Target, a TorD/DmsD family molecular chaperone from Serinicoccus (possibly a single domain): MSVLPGPAGAALADALDDVAAAWTVLSTAFGREPEQAFVDALRSPEQLAAWPYEDPATSGGVRLLVRSGRGHDGRPESLEALRQDHRRLFVGPRPLLAAPWESVHRSRGGLVFDVQTLQVRDFYRRFGLQSPLLNKEPDDHVALEASFVATLALRALDALEVGDADGAEELVTGIRSFTDQHLQQWVPDLLERVEEHAETDYHLGLAGLTRGALGQLHHLGVASTLS

Starting binder, a nanobody: QVQLVESGGSLVQPGGSLRLSCAASGRSILLEAMGWFRQAPGKEREFVAAIRWNVGSTNYADSAKGRFTLSRDNTKNTVYLQMNSLKPDDTAVYYCAAALFGIRRLLRGNPDYWGQGTQVTVSS

Predicted structure:
Amino acid sequence: MSVLPGPAGAALADALDDVAAAWTVLSTAFGREPEQAFVDALRSPEQLAAWPYEDPATSGGVRLLVRSGRGHDGRPESLEALRQDHRRLFVGPRPLLAAPWESVHRSRGGLVFDVQTLQVRDFYRRFGLQSPLLNKEPDDHVALEASFVATLALRALDALEVGDADGAEELVTGIRSFTDQHLQQWVPDLLERVEEHAETDYHLGLAGLTRGALGQLHHLGVASTLS
Amino acid sequence: QVQLVESGGSLVQPGGSLRLSCAASGRSILLEAMGWFRQAPGKEREFVAAIRWNVGSTNYADSAKGRFTLSRDNTKNTVYLQMNSLKPDDTAVYYCAAALFGIRRLLRGNPDYWGQGTQVTVSS
Repeated sequence: MSVLPGPAGAALADALDDVAAAWTVLSTAFGREPEQAFVDALRSPEQLAAWPYEDPATSGGVRLLVRSGRGHDGRPESLEALRQDHRRLFVGPRPLLAAPWESVHRSRGGLVFDVQTLQVRDFYRRFGLQSPLLNKEPDDHVALEASFVATLALRALDALEVGDADGAEELVTGIRSFTDQHLQQWVPDLLERVEEHAETDYHLGLAGLTRGALGQLHHLGVASTLS
Repeated sequence: QVQLVESGGSLVQPGGSLRLSCAASGRSILLEAMGWFRQAPGKEREFVAAIRWNVGSTNYADSAKGRFTLSRDNTKNTVYLQMNSLKPDDTAVYYCAAALFGIRRLLRGNPDYWGQGTQVTVSS
């Protein structure tokens, strides 16, 4: 029997809300070509002040995103520059500088659609989920892995609201297991490639936000019993 | 610039219905939560209902459950509060509210944006 009433349950709900918010934004940023409204919001100092995390990697990322909107010489990084950099890094058609699939970073041959792709698909299926891009995008794309984490966090919040402590615990364990077995095993390498090859502060800032958000996943559900 | 504009407040008889609307101009996908608060004369502002924009899940205050329904229209960046079975206790100024990045700050009464409010009066 599991019980999550009071301050411990509220703290977990707050942490899950942060996870859902951050990983939804990161999923969008990696999975879509930059769009003006999204870029304007993500570079706004007023809106970034509400970002859920404040660790050093996040703070550095925020400063770079703000600088992307202000410009090194007073001229903001243009939407075209952001889109060109996104394509160079993640899409193609040239060889990708920061390939956005787990299997490329973990498989011996560096191949798209390898054992990691199937492991990720099986993980999604364990929670009754399927990529909306099935057969169009390999399941181990960073945007899809981010969306999975956000989805599990939202489901855990729903479970807490109806008093389903066992369901919430299962979902939190799922997030931590997925982080340990997949995200942590390749996202740092992906971000290193972004940091090495990005031509925009926008993408350098995105890497900082992602480093911070990944670090926070390791603390999910742990500190609630020690405080 | 996010701006929230409420409409639909009116005078209604007990047992009646109203639909409130709140349009969010300047909304980005980072504005994850929208909802409604109300403030009756002489009382503190209180939570009524909120929705997560991306998934559509809703939260209701106990006083609203079963009588009020919150919904959204993605194409108009608008949320609706359908209020049924209205009682004199529902008389208040109803405020639209919105929060960036998550719903919990809104649920705690600390949203990032407030509307100007719309008056609902339920009189016998």

The site is mostly helical. It includes an acidic patch at target Asp14 and Asp17, and a largely nonpolar surface formed by Ala21, Val25, Phe38, Ala41, Ala50 and the loop residues Trp51 and Pro52. Residues are numbered sequentially along each chain, not by an antibody scheme. Every structure and binding outcome here is computed rather than measured. Each round mutates the baseline, the best design so far, and is compared with it.

Problem: What happens when the binder's CDR3 receives Gly102→Ile and Arg108→Tyr?

Solution: Predicted binding is far weaker. Gly102 originally grazes target Asp17 and Ala21, while Arg108 forms a salt bridge with target Asp14. The variant cannot be placed confidently. Isoleucine may crowd a tight spot, and tyrosine gives up the positive charge, but the two effects cannot be separated.

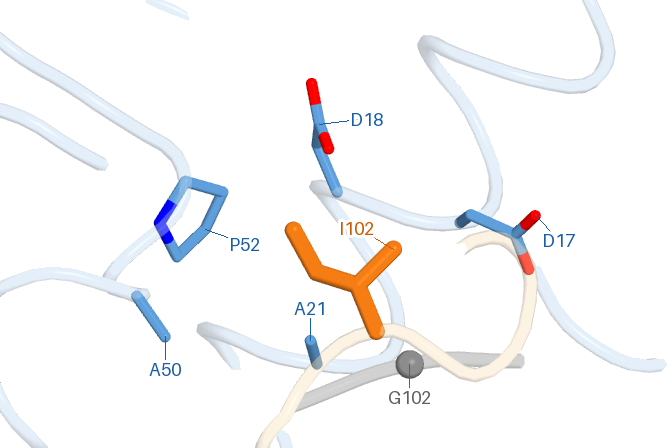
Gly102→Ile near target Asp17 and Ala21, with the old side chain gray, the new one orange and target residues blue. Dashes in these pictures mark polar contacts in a single prediction; the text goes by what most predictions agree on, which may be fewer bonds.

Problem: How does Phe101→Thr, also in CDR3, fare?

Solution: It ranks far lower. The phenylalanine ring rests against target Val25, Gln47, Ala50, Trp51 and Pro52, and with threonine no reliable pose emerges. A small polar side chain probably cannot cover this broad, mostly hydrophobic surface.

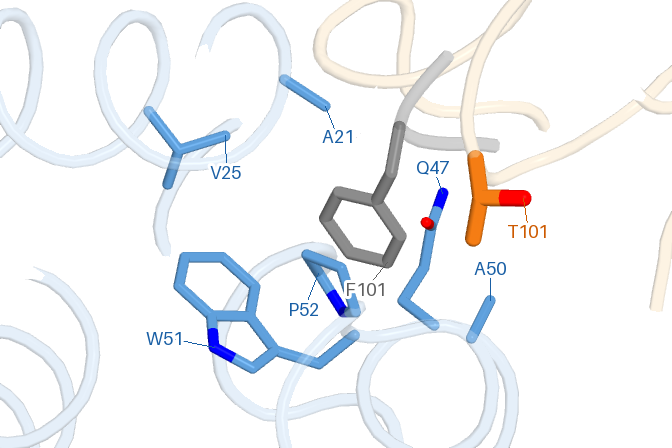
Phe101→Thr beside target Val25, Ala50, Trp51 and Pro52.

Problem: What does Arg108→Lys do in CDR3?

Solution: It is predicted to improve binding and becomes the baseline. Lysine keeps the positive charge and the salt bridge to target Asp14. Elsewhere, binder Ser28 gains a hydrogen bond to target Gln47, while binder Leu30 loses target Val25 and binder Phe101 loses target Pro52. These mixed shifts do not clearly explain the gain.

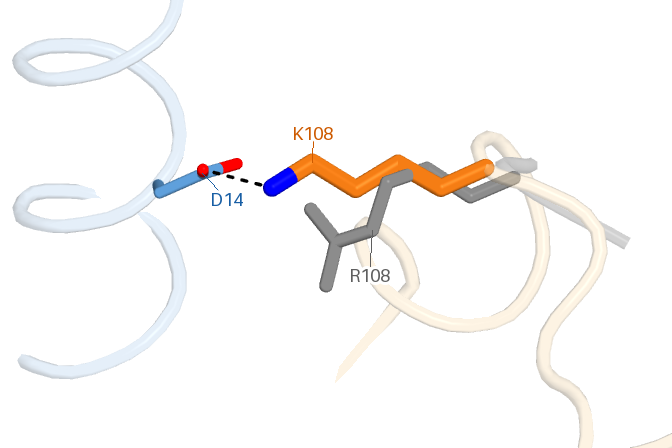
Arg108→Lys beside target Asp14.

Problem: What follows from Ile29→Ala in CDR1 with Asn54→Asp in CDR2?

Solution: The pair scores below the baseline. Alanine still touches target Phe38, as isoleucine does, and position 54 makes no lasting contact in either form. Binder Leu30, Glu32 and Phe101 pick up target Val25, Ala21 and Pro52 respectively, while Phe101 loses target Gln47. No clear cause stands out.

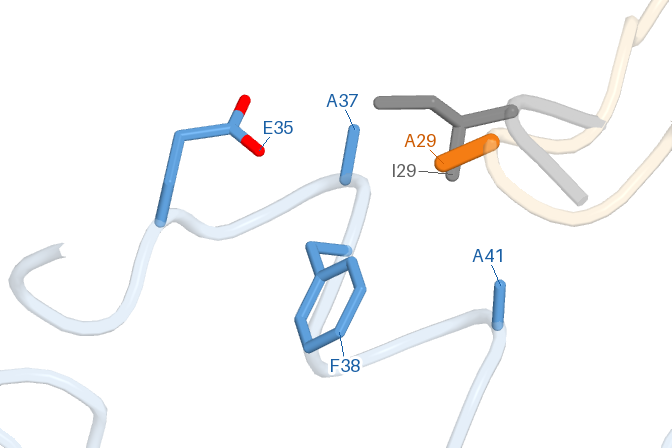
Ile29→Ala near target Ala37 and Phe38.

Problem: How does the binder respond to Leu30→Lys in CDR1 and Leu100→Arg in CDR3?

Solution: The mutations are expected to reduce affinity greatly. In the baseline, Leu30 lies against target Ala41, and Leu100 against target Gln47 and Ala50. The variant has no dependable pose. Placing charges against uncharged surfaces is a plausible cost, though either mutation could be responsible.

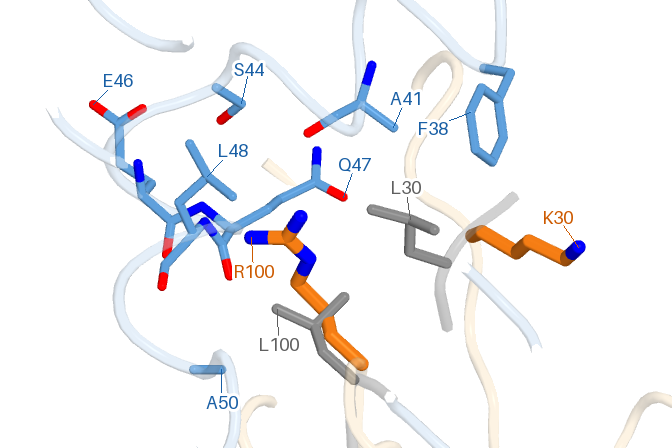
Leu30→Lys and Leu100→Arg, laid onto the earlier design's pose, near target Ala41, Gln47 and Ala50.

Problem: What about Leu100→Pro alone?

Solution: This design ranks lower. Proline retains leucine's contact with target Ala50 but no longer reaches Gln47, although binder Phe101 regains target Pro52. The shorter reach, or proline's constraint on the CDR3 backbone, may account for the decline.

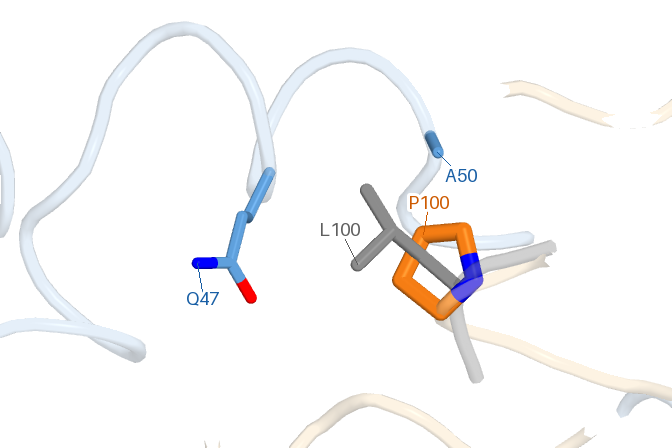
Leu100→Pro beside target Gln47 and Ala50.

Problem: What comes of combining Glu32→Gln in CDR1 with Asn54→Asp in CDR2?

Solution: Predicted binding is much stronger, and both mutations enter the baseline. Where Glu32 has no steady contact, Gln32 packs against target Ala21 and hydrogen-bonds to its backbone. Asp54 only brushes target Thr24. Binder Leu30 and Phe101 recover target Val25 and Pro52, while binder Ser28 and Phe101 lose target Gln47 and binder Asn59 loses its hydrogen bond to target Glu161. Gln32 offers the more visible explanation, but this round alone cannot divide the credit.

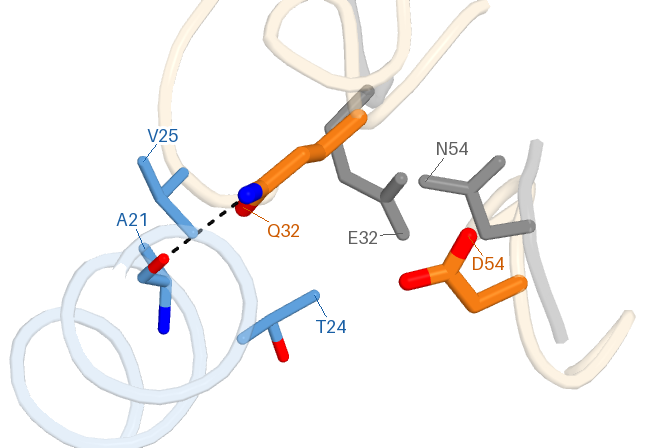
Glu32→Gln and Asn54→Asp near target Ala21, Thr24 and Val25.

Problem: Where do Asp54→Leu in CDR2 and Arg104→Pro in CDR3 leave the design?

Solution: It scores far below the baseline. Asp54 is only marginally in contact, but Arg104 lies along target Ala13, Asp14 and Asp17, forms a salt bridge with Asp14 and hydrogen-bonds to Asp17 through its backbone. The variant yields no trustworthy pose. Proline has neither a charge nor a backbone NH, making it the likelier culprit, though it is not tested alone.

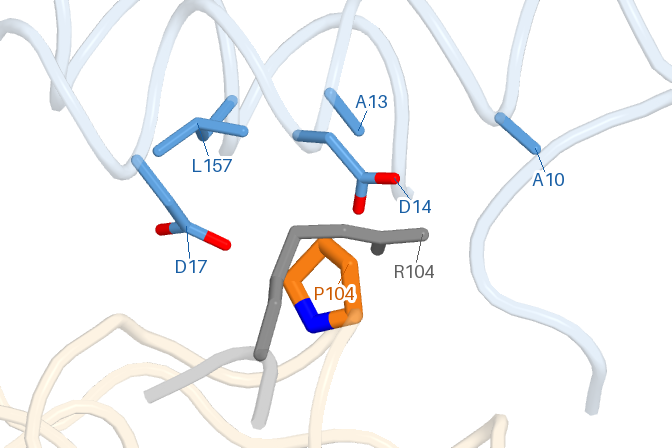
Arg104→Pro near target Ala13, Asp14 and Asp17.

Problem: What is the effect of Ser57→Thr in CDR2 together with Phe101→Ile in CDR3?

Solution: The pair is predicted to impair binding severely. Serine and threonine alike just skim target Asp158. Ile101 keeps target Ala50, Trp51 and Pro52 but trades Val25 for Ala21. Binder Ser28 and Asn59 regain their hydrogen bonds, evidently without compensating. Taken with Phe101→Thr, this suggests that the ring's size and shape matter beyond hydrophobicity, although Thr57 may contribute.

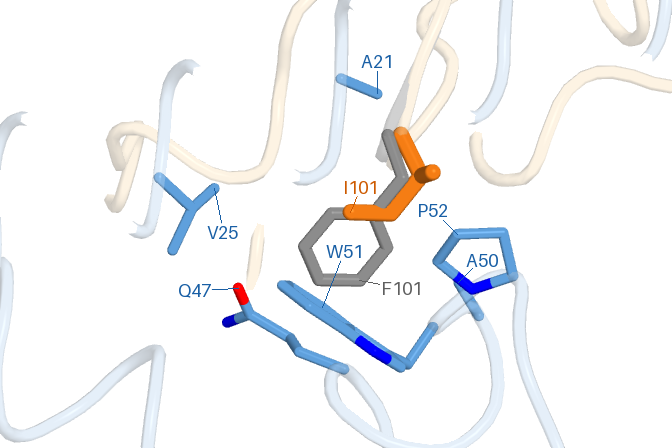
Phe101→Ile among target Ala21, Val25, Ala50, Trp51 and Pro52.

Problem: How do Arg52→Gln in CDR2 and Tyr113→Met in CDR3 compare with the baseline?

Solution: They rank much lower. Arg52 forms a salt bridge with target Asp17 and leans on target Leu154, whereas Tyr113 has only a glancing contact with target Gln47. The variant's placement is uncertain. Neutral glutamine cannot make that salt bridge, a likely cause that this pairing does not isolate.

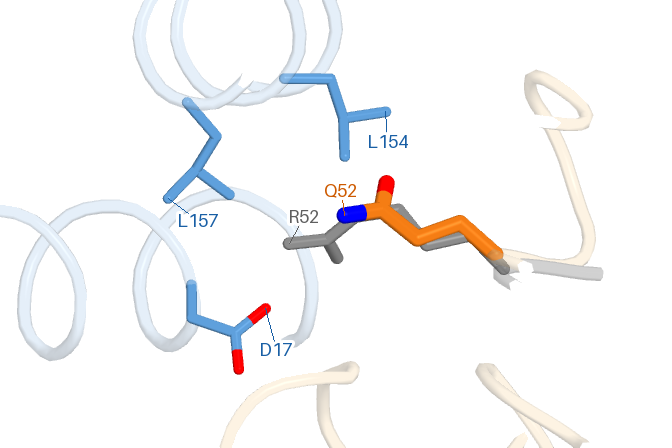
Arg52→Gln near target Asp17, Leu154 and Leu157.

Problem: What does Arg104→Thr do by itself?

Solution: Predicted binding is far weaker. Threonine preserves the backbone hydrogen bond to target Asp17 and adds a side-chain bond to it, and binder Asn59 bonds to target Glu161 again. However, arginine's salt bridge to Asp14 and its packing along the helix disappear. Hydrogen bonds appear to be a poor substitute for a long, positive side chain here.

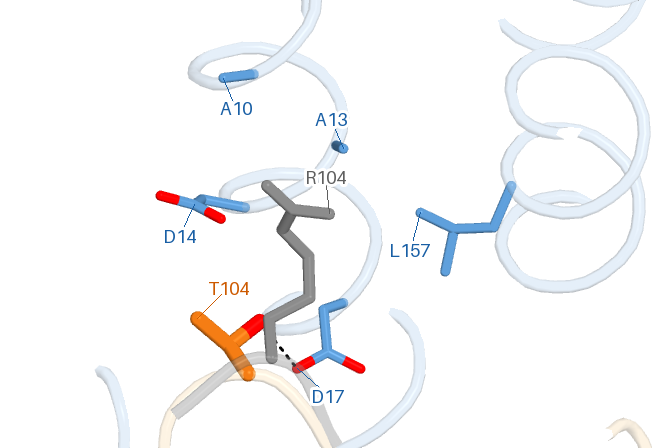
Arg104→Thr near target Ala13, Asp14 and Asp17.

Problem: And if CDR3 instead carries Arg104→Lys and Arg105→Ile?

Solution: This is expected to reduce affinity. Lys104 keeps the packing on target Asp14 and Asp17 and the backbone bond, but loses Ala13 and moves its salt bridge from Asp14 to Asp18. Ile105 drops arginine's faint contact with target Ala50. Binder Leu30 gains target Phe38, and binder Asn59 bonds to target Glu161. The decline is milder than with threonine, perhaps because position 104 stays positive, but either mutation could cause it.

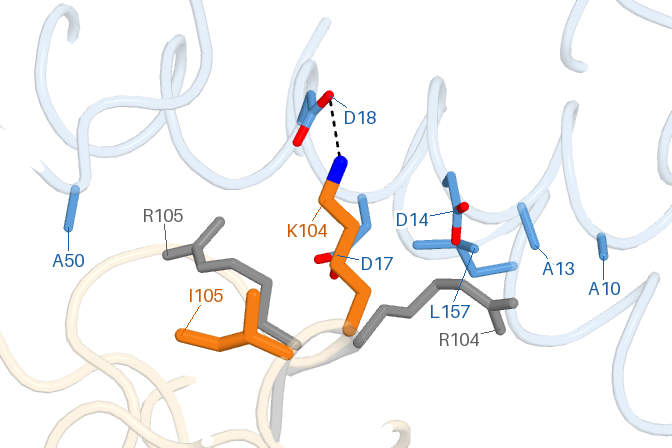
Arg104→Lys and Arg105→Ile near target Asp14, Asp17, Asp18 and Ala50.

Problem: What happens with Gln32→Glu in CDR1, leaving Asp54 in place?

Solution: The design scores far below the baseline. Both the packing on target Ala21 and the hydrogen bond to its backbone vanish. Binder Phe101 regains target Gln47, while binder Arg104 loses its packing on target Asp14. This single mutation isolates the value of Gln32. Its neutral amide can donate a hydrogen bond to a backbone carbonyl, which charged glutamate cannot, and that probably explains the preference.

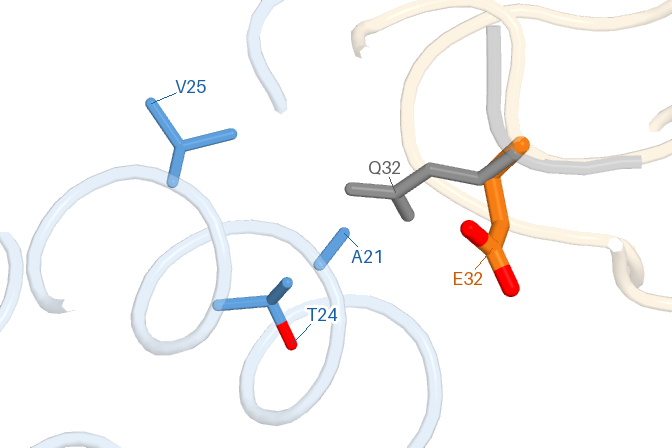
Gln32→Glu near target Ala21, Thr24 and Val25.

Problem: How does CDR1 take Ile29→Ala together with Leu31→Ile?

Solution: Predicted binding is stronger, and both mutations are kept. Ile29 contacts target Thr28 and Phe38, whereas Ala29 sits against Ala37. Position 31 has no steady contact before or after. Binder Arg27 now packs against target Asp40, Ala41 and Ser44, suggesting that the loop settles differently. Since Ile29→Ala is also part of an earlier pair that ranks lower, the gain cannot be assigned to it alone.

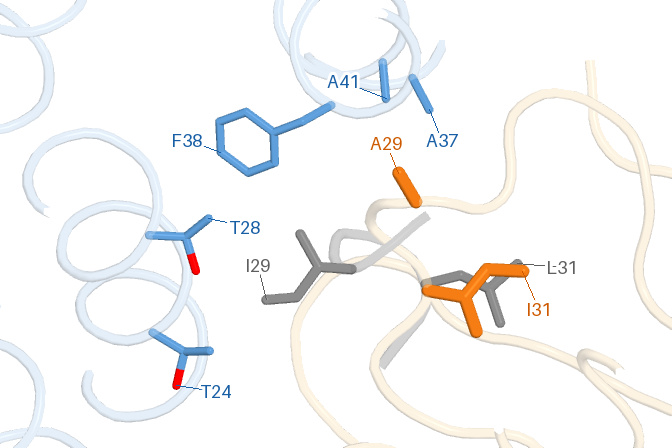
Ile29→Ala and Leu31→Ile near target Thr28, Ala37 and Phe38.

This last design is the best overall and ranks far above the start, with a confidently predicted interface. It carries Ile29→Ala, Leu31→Ile, Glu32→Gln, Asn54→Asp and Arg108→Lys.

Final binder: QVQLVESGGSLVQPGGSLRLSCAASGRSALIQAMGWFRQAPGKEREFVAAIRWDVGSTNYADSAKGRFTLSRDNTKNTVYLQMNSLKPDDTAVYYCAAALFGIRRLLKGNPDYWGQGTQVTVSS

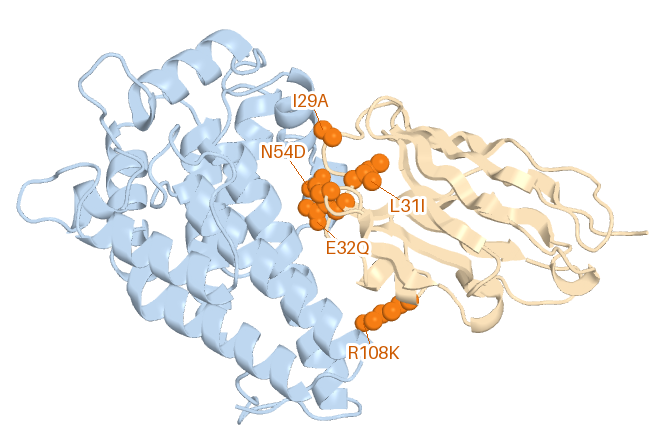
The whole final complex, with the target pale blue, the binder pale orange and side chains that differ from the start as orange spheres.

At the target's acidic patch, the predictions favor long, positive binder side chains: Arg104 and Lys108 facing Asp14, and Arg52 facing Asp17. The backbones of binder Ile103 and Arg104 also bond to Asp17. On the nonpolar surface, they favor aromatic Phe101 against target Val25, Ala50, Trp51 and Pro52, Leu30 against target Val25, Phe38, Ala41 and Leu42, and Leu100 beside target Gln47. At binder position 32, they favor a neutral hydrogen-bond donor, glutamine, for the backbone of target Ala21. Around the edge, binder Arg27 and Tyr113 bond to target Gln47, and binder Asn59 to target Glu161.

The clearest things to avoid, each tested singly, are threonine at binder position 101 or 104, glutamate at 32 and proline at 100. Paired mutations also caution against charges at 30 and 100, bulk at 102, isoleucine at 101, proline at 104 and losing the positive charge at 52 or 108.